Interviewer: The target is an antirestriction protein from Weeksellaceae: MTKLLNCLDTICIYVGTYKKYNEGSLFGKWLNLSDYSDYNELFEAMKELHQDEEDPEFMFQDYECSSFISSFGLISESYISNDIYDIIAQISDSSYDIEIIESFIDASE

The starting minibinder is: VKPARPRKKLSKKEKKALAKRLKRGIKAAAKENGGEALPRKEIRILIKIRLLKRGYDPSPETIDKLLYYIAQLP

Modelled complex:
């Protein structure tokens, strides 16, 4: 999906954990969402990165995305939508520009 | 281990309330699109996006029911 890949190419997150951050460590890594097929693959990569923790609480200490992704509330310091890949796929499947989609979402909230 | 959360289901009351909000959204999108009515295919995509954003199941049955309620609104 060329349009889907273009949307995903602009999204990367720096994945740490609250435990390491609270201990004074900034250990983490930039992950590109376009490197994964779905949320489960991304989640497993985050677990592998912090495999020294049995039940990591991930902290997205930084992230880069389009203003659209940010305004949609799909990513924050402690949150990434489980449905982010599916949402981007639907946006890519629409023939309408982002402004039309945003008008719909804003008015339907 | 934090698996993906299961998607939520809407009650009948919730579907009726959401239909009102969706109708507002459809009108706003149509206005942004130069006042042209949106094709049904595109309306279904917009509804799917709205459902997924809130963690709801975007099944065809749910979307069909929402469209039914939207059609009953004045």
């Amino acid at each position: 999906m060329t349009k889907l890949l273009n949307c995903l190419d602009t999204i990367c997150i720096y994945v740490g954990t609250y435990k390491k951050y609270n201990e004074g460590s900034l250990f983490g890594k930039w992950l590109n969402l376009s490197d994964y097929s779905d949320y489960n693959e991304l989640f497993e990569a985050m677990k592998e990165l912090h495999q020294d923790e049995e039940d990591p609480e991930f902290m997205f200490q930084d992230y880069e995305c389009s203003s659209f992704i940010s305004s949609f509330g799909l990513i924050s310091e402690s949150y990434i939508s489980n449905d982010i890949y599916d949402i981007i796929a639907q946006i890519s499947d629409s023939s309408y520009d982002i402004e039309i989609i945003e008008s719909f979402i804003d008015a339907s909230e | 281990v934090k698996p993906a959360r299961p998607r939520k289901k809407l009650s009948k009351k919730e579907k009726k309330a959401l239909a009102k909000r969706l109708k507002r959204g459809i009108k706003a999108a149509a206005k942004e699109n130069g006042g042209e009515a949106l094709p049904r295919k595109e309306i279904r995509i917009l509804i799917k996006i709205r459902l997924l954003k809130r963690g709801y199941d975007p099944s065809p049955e749910t979307i069909d029911k929402l469209l039914y309620y939207i059609a009953q609104l004045p």

Designer: All structures and changes in binding here are computational predictions, not measurements.

Interviewer: The first step is I49T in the binder. What does it replace?

Designer: An isoleucine in helix 2 that rests against target Q90 and I91. The variant scores far below the start, with no reliable bound arrangement. Threonine is smaller and more polar, so it probably covers this patch poorly. I49 stays.

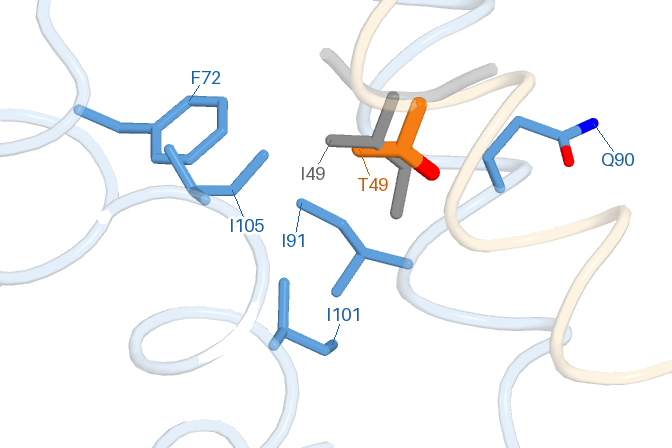
Binder substitution I49T, with the old side chain gray, the new one orange, and target residues including Q90 and I91 blue. In every panel, a dashed line is a polar contact in that particular model; the discussion ignores those that don't recur across predictions.

Interviewer: What about L46Y, a turn away?

Designer: L46 touches target I101 and F104. Tyrosine outperforms it in silico, making this the running best. It keeps both contacts and adds target I100, although binder E42 and R50 give up contacts with target S95 and F104, respectively. The larger ring likely covers more of this hydrophobic surface.

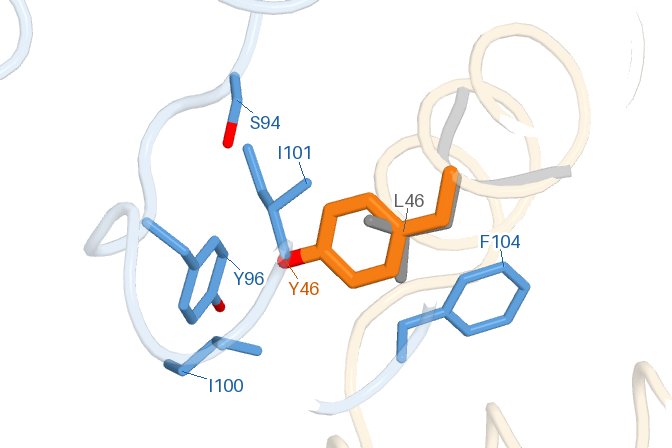
L46Y beside target I100, I101 and F104.

Interviewer: How does R21N/Y46F compare?

Designer: R21, in helix 1, touches target S108 and hydrogen-bonds to the E109 backbone, while Y46 lies on target I100, I101 and F104. The pair scores level with the running best and is not kept. Asparagine loses the hydrogen bond; phenylalanine retains the ring's contacts and adds target Y96. The tyrosine hydroxyl seems dispensable, though the substitutions could offset each other.

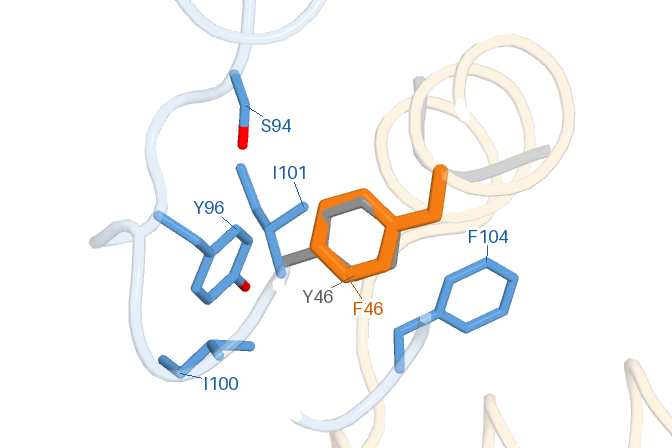
Y46F with target Y96, I100, I101 and F104.

Interviewer: And A4K/E32K?

Designer: A4, in the binder's N-terminal loop, touches target Y39, and E32 in helix 1 meets target E99, I100 and S103. The prediction is essentially unchanged, so neither is adopted. K4 adds target N82 and salt bridges to D83 and D86, while K32 keeps the same neighbours. Those charge pairs may only repay the cost of shedding water.

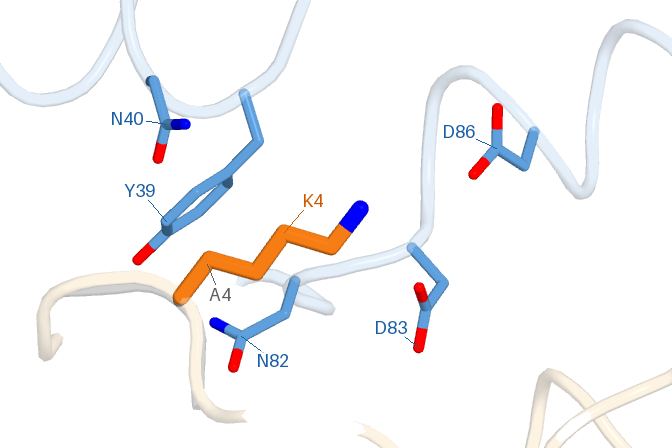
A4K near target Y39, N82, D83 and D86.

Interviewer: What happens with R21K?

Designer: This replaces the arginine that meets target S108 and the E109 backbone. It scores about the same, and R21 stays. Lysine touches S108 without making the hydrogen bond, suggesting that bond contributes little.

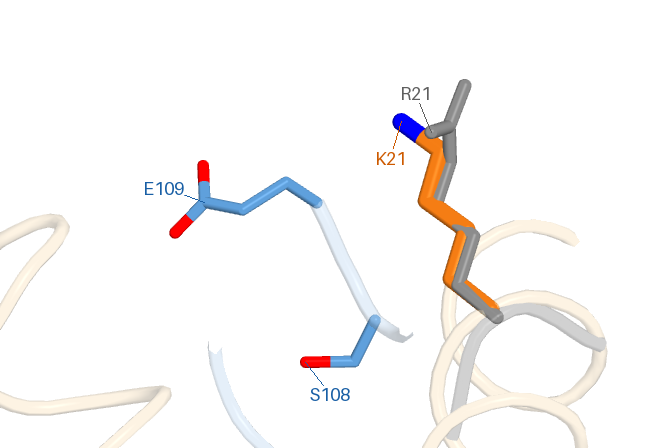
R21K beside target S108 and E109.

Interviewer: How does K2S/K48R fare?

Designer: In the running best, loop residue K2 hydrogen-bonds through its backbone to target Y39, and K48 in helix 2 leans on target Q90. The pair scores above that design, and both are carried forward. S2 keeps the backbone bond, and R48 adds a hydrogen bond to Q90. That bond may help, or serine may suit the loop, but this step cannot separate them.

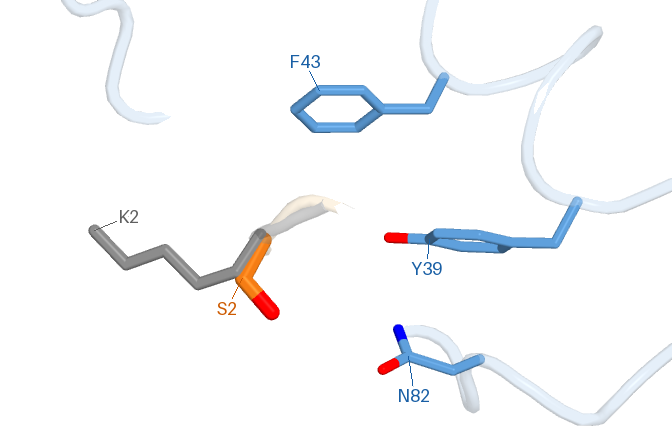
K2S with target Y39, F43 and N82.

Interviewer: What does I45Y/L52Y do?

Designer: Both sit in helix 2, I45 against target Q90, D93 and S94, and L52 against target D83, D86 and I87. The variant underperforms heavily in silico and is dropped. No dependable complex emerges. Tyrosine may be too bulky where the helix meets the target, though either position could be responsible.

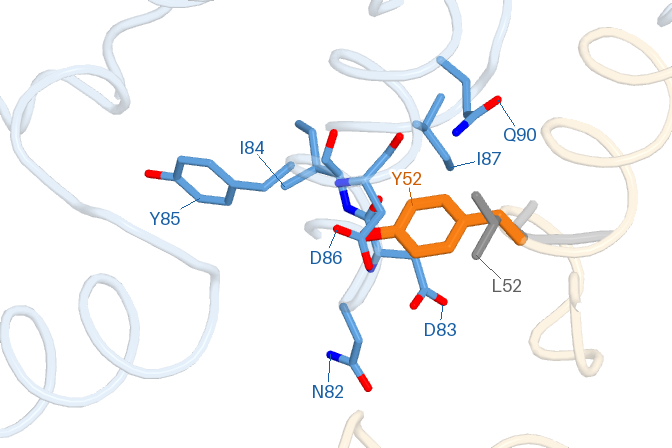
L52Y laid onto the earlier design's pose, near target D83, D86 and I87.

Interviewer: And R5L/E42Q?

Designer: Loop residue R5 makes a backbone hydrogen bond to target N82. E42, in helix 2, hydrogen-bonds to target S94 and touches Y96. Replacing them scores far below the running best, so both stay. The binder's placement becomes too uncertain for contacts to explain why. Each substitution removes a charge, and either loss might matter.

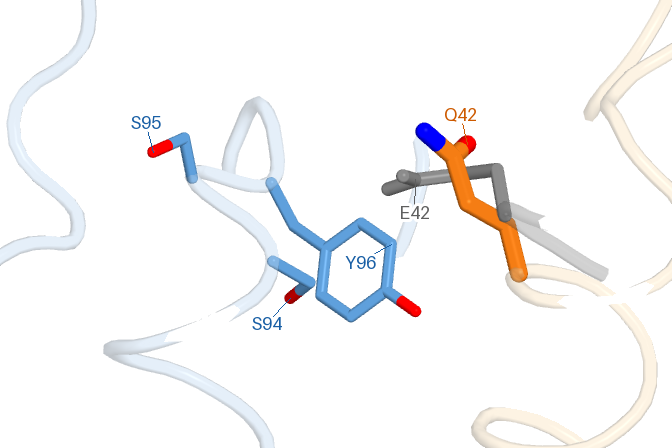
E42Q near target S94, S95 and Y96.

Interviewer: What about K53I?

Designer: K53, in helix 2, touches target F72 and I105, hydrogen-bonds to the F72 backbone and forms a salt bridge with E109. Isoleucine scores above it and joins the running best. It gives up both polar interactions but keeps target F72 and I105 and adds L74. Binder V1 also gains a backbone bond to target S78, and binder I49 trades target I105 for I101. The site around position 53 is largely hydrophobic, so a nonpolar side chain probably suits it better than a charged one.

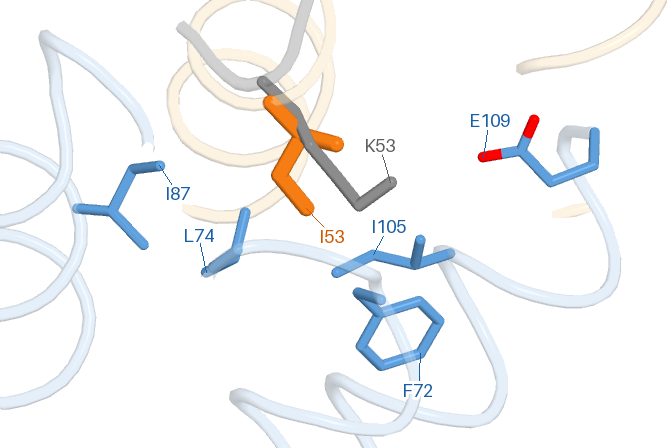
K53I among target F72, L74, I105 and E109.

Interviewer: How does P3K compare?

Designer: P3, in the N-terminal loop, rests on target F43. The result is roughly a tie, and proline stays. Lysine also touches F43, while binder A4 gains target N82 and binder V1 loses its bond to target S78. The proline ring seems unnecessary for this contact.

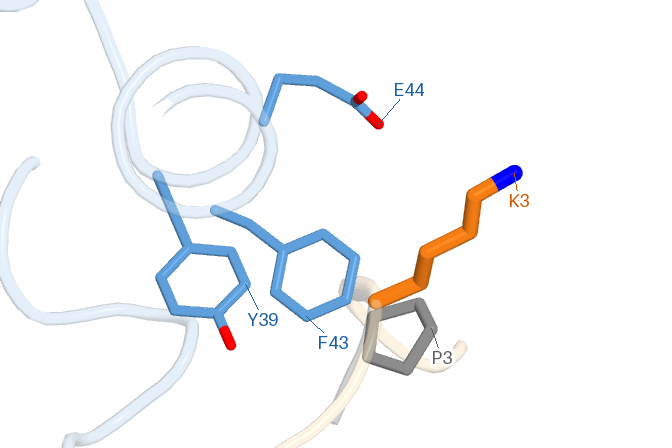
P3K with target Y39, F43 and E44.

Interviewer: What comes of P39A/Y46L?

Designer: P39, in the loop between the helices, touches target Y96, and Y46 covers target I100, I101 and F104. The pair underperforms the running best in silico and is set aside. A39 makes a backbone hydrogen bond to Y96, but L46 loses I100, and binder N33 loses Y96. That fits the earlier preference for a ring at 46, although removing the proline may also contribute.

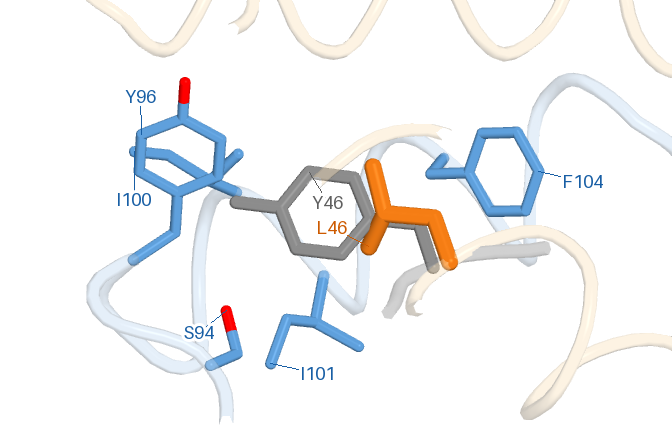
Y46L beside target Y96, I100, I101 and F104.

Interviewer: And E36K/R48K?

Designer: Loop residue E36 has no lasting target contact, and R48 now touches target Q90 without a steady hydrogen bond. The variant scores on a par with the running best, which stands. K36 finds no steady partner, and K48 still touches Q90. Either basic residue seems acceptable at 48, which weakens the idea that arginine drove the K2S/K48R gain.

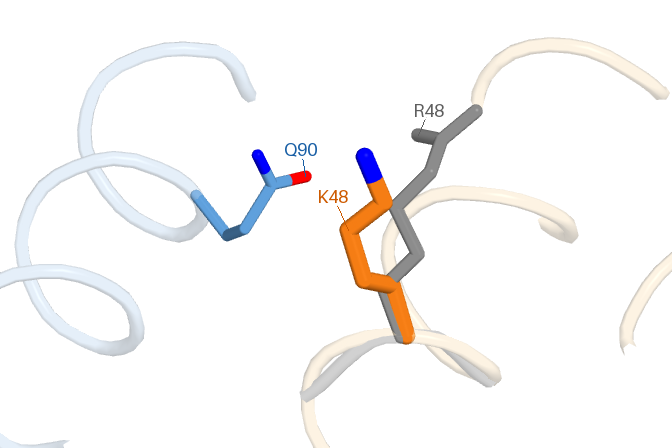
R48K beside target Q90.

Interviewer: What happens with Y46L/I53K?

Designer: Y46 lies on target I100, I101 and F104, and I53 on target F72, L74 and I105. Restoring the starting residues scores far below the running best, so it is rejected. L46 loses I100, and K53 loses L74, regaining the F72 backbone bond but no salt bridge. Reduced hydrophobic coverage at both sites is the likely cause, consistent with the single substitutions.

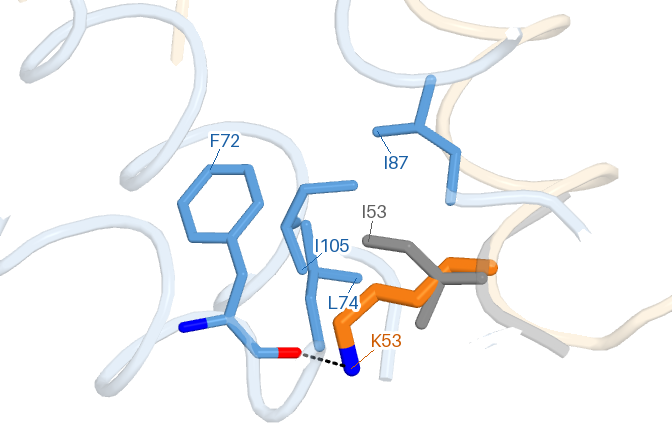
I53K with target F72, L74 and I105.

Interviewer: How about R54W?

Designer: R54, in helix 2, only grazes target E109. Tryptophan scores below it and is not kept. The ring merely brushes target S108, while binder R50 swaps a backbone partner, target S108, for I105, and binder I49 loses target I101. A large hydrophobic group with little to bury against may unsettle its neighbours.

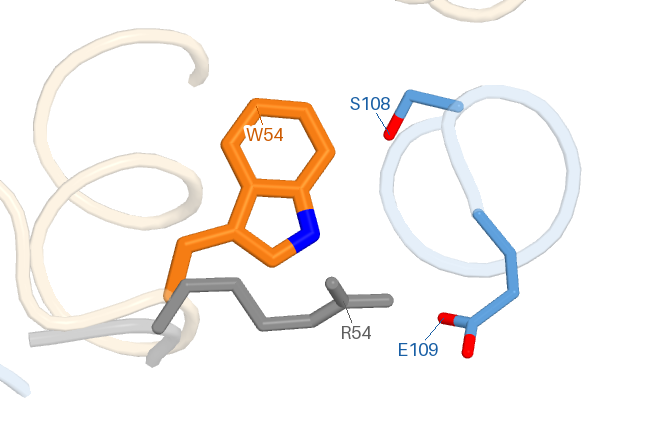
R54W near target S108 and E109.

Interviewer: What does R50F/I53W give?

Designer: R50, in helix 2, hydrogen-bonds to the side chain and backbone of target S108, and I53 meets target F72, L74 and I105. The pair underperforms in silico, leaving the running best in place. F50 touches target I105 and S108 but cannot make arginine's bonds. W53 bonds to the target F72 backbone and reaches E109, yet loses L74. Lost hydrogen bonds, a poorer fit at 53, or both could explain it.

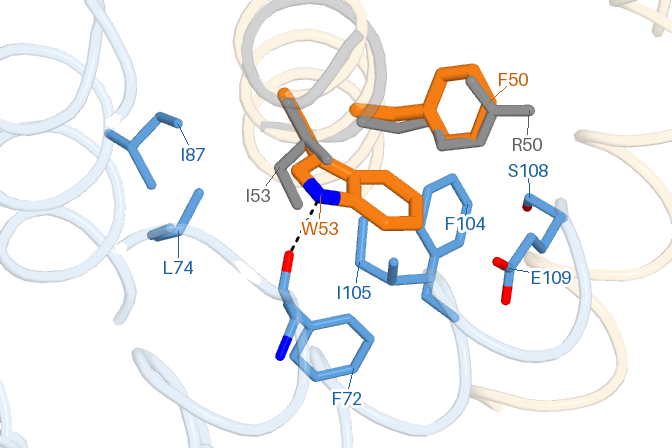
R50F/I53W among target F72, L74, I105, S108 and E109.

Interviewer: And I47M?

Designer: I47, in helix 2, has only glancing contact with target F104. Methionine makes no clear difference, so isoleucine stays. Its contact is just as marginal, suggesting this position lies outside the main binding face.

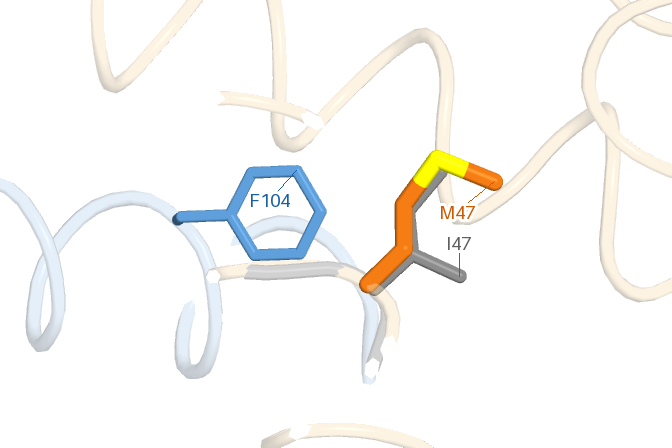
I47M near target F104.

Interviewer: What about S2I?

Designer: S2 holds the loop's backbone hydrogen bond to target Y39. The variant scores below the running best and is discarded. Isoleucine loses that bond and hardly reaches target F43, while binder V1 loses target F58, F60 and its bond to S78. The branched side chain probably shifts the N-terminus out of position.

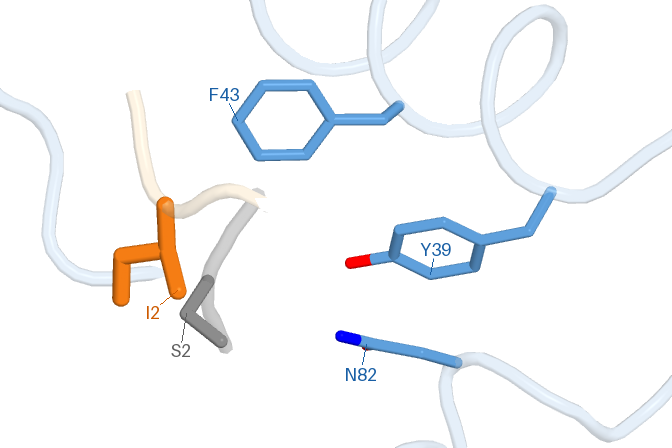
S2I with target Y39, F43 and N82.

Interviewer: Which design is best overall?

Designer: The one carrying K2S/L46Y/K48R/K53I, which scores far above the start and has a confidently predicted interface: VSPARPRKKLSKKEKKALAKRLKRGIKAAAKENGGEALPRKEIRIYIRIRLLIRGYDPSPETIDKLLYYIAQLP

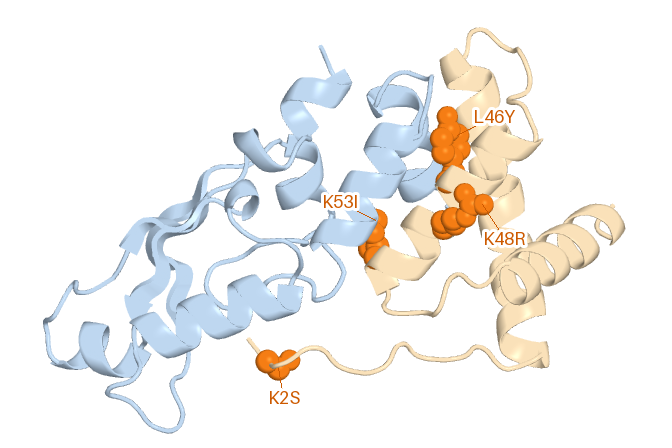
The whole final complex, with the target pale blue, the binder pale orange and the K2S/L46Y/K48R/K53I side chains as orange spheres.

Interviewer: So what does this target want from a binder?

Designer: The predictions favor a hydrophobic face on helix 2: an aromatic ring at 46 over target I100, I101 and F104, isoleucine at 49 against target Q90, I91 and I101, and isoleucine at 53 against target F72, L74 and I105. They also favor serine over isoleucine at 2, with binder V1 seated on target F43, F58 and F60.

Paired substitutions give less certain support for keeping binder I45 and L52 aliphatic, and for retaining R5, E42 and R50, which hydrogen-bond to target N82, S94 and S108, respectively. Binder positions 3, 4, 21, 32, 36, 47 and 48 appear to tolerate the substitutions tried. The predictions argue against a small polar residue at 49, lysine at 53 and tryptophan at the edge position 54. On this target, they reward well-fitted hydrophobic contact more than added salt bridges.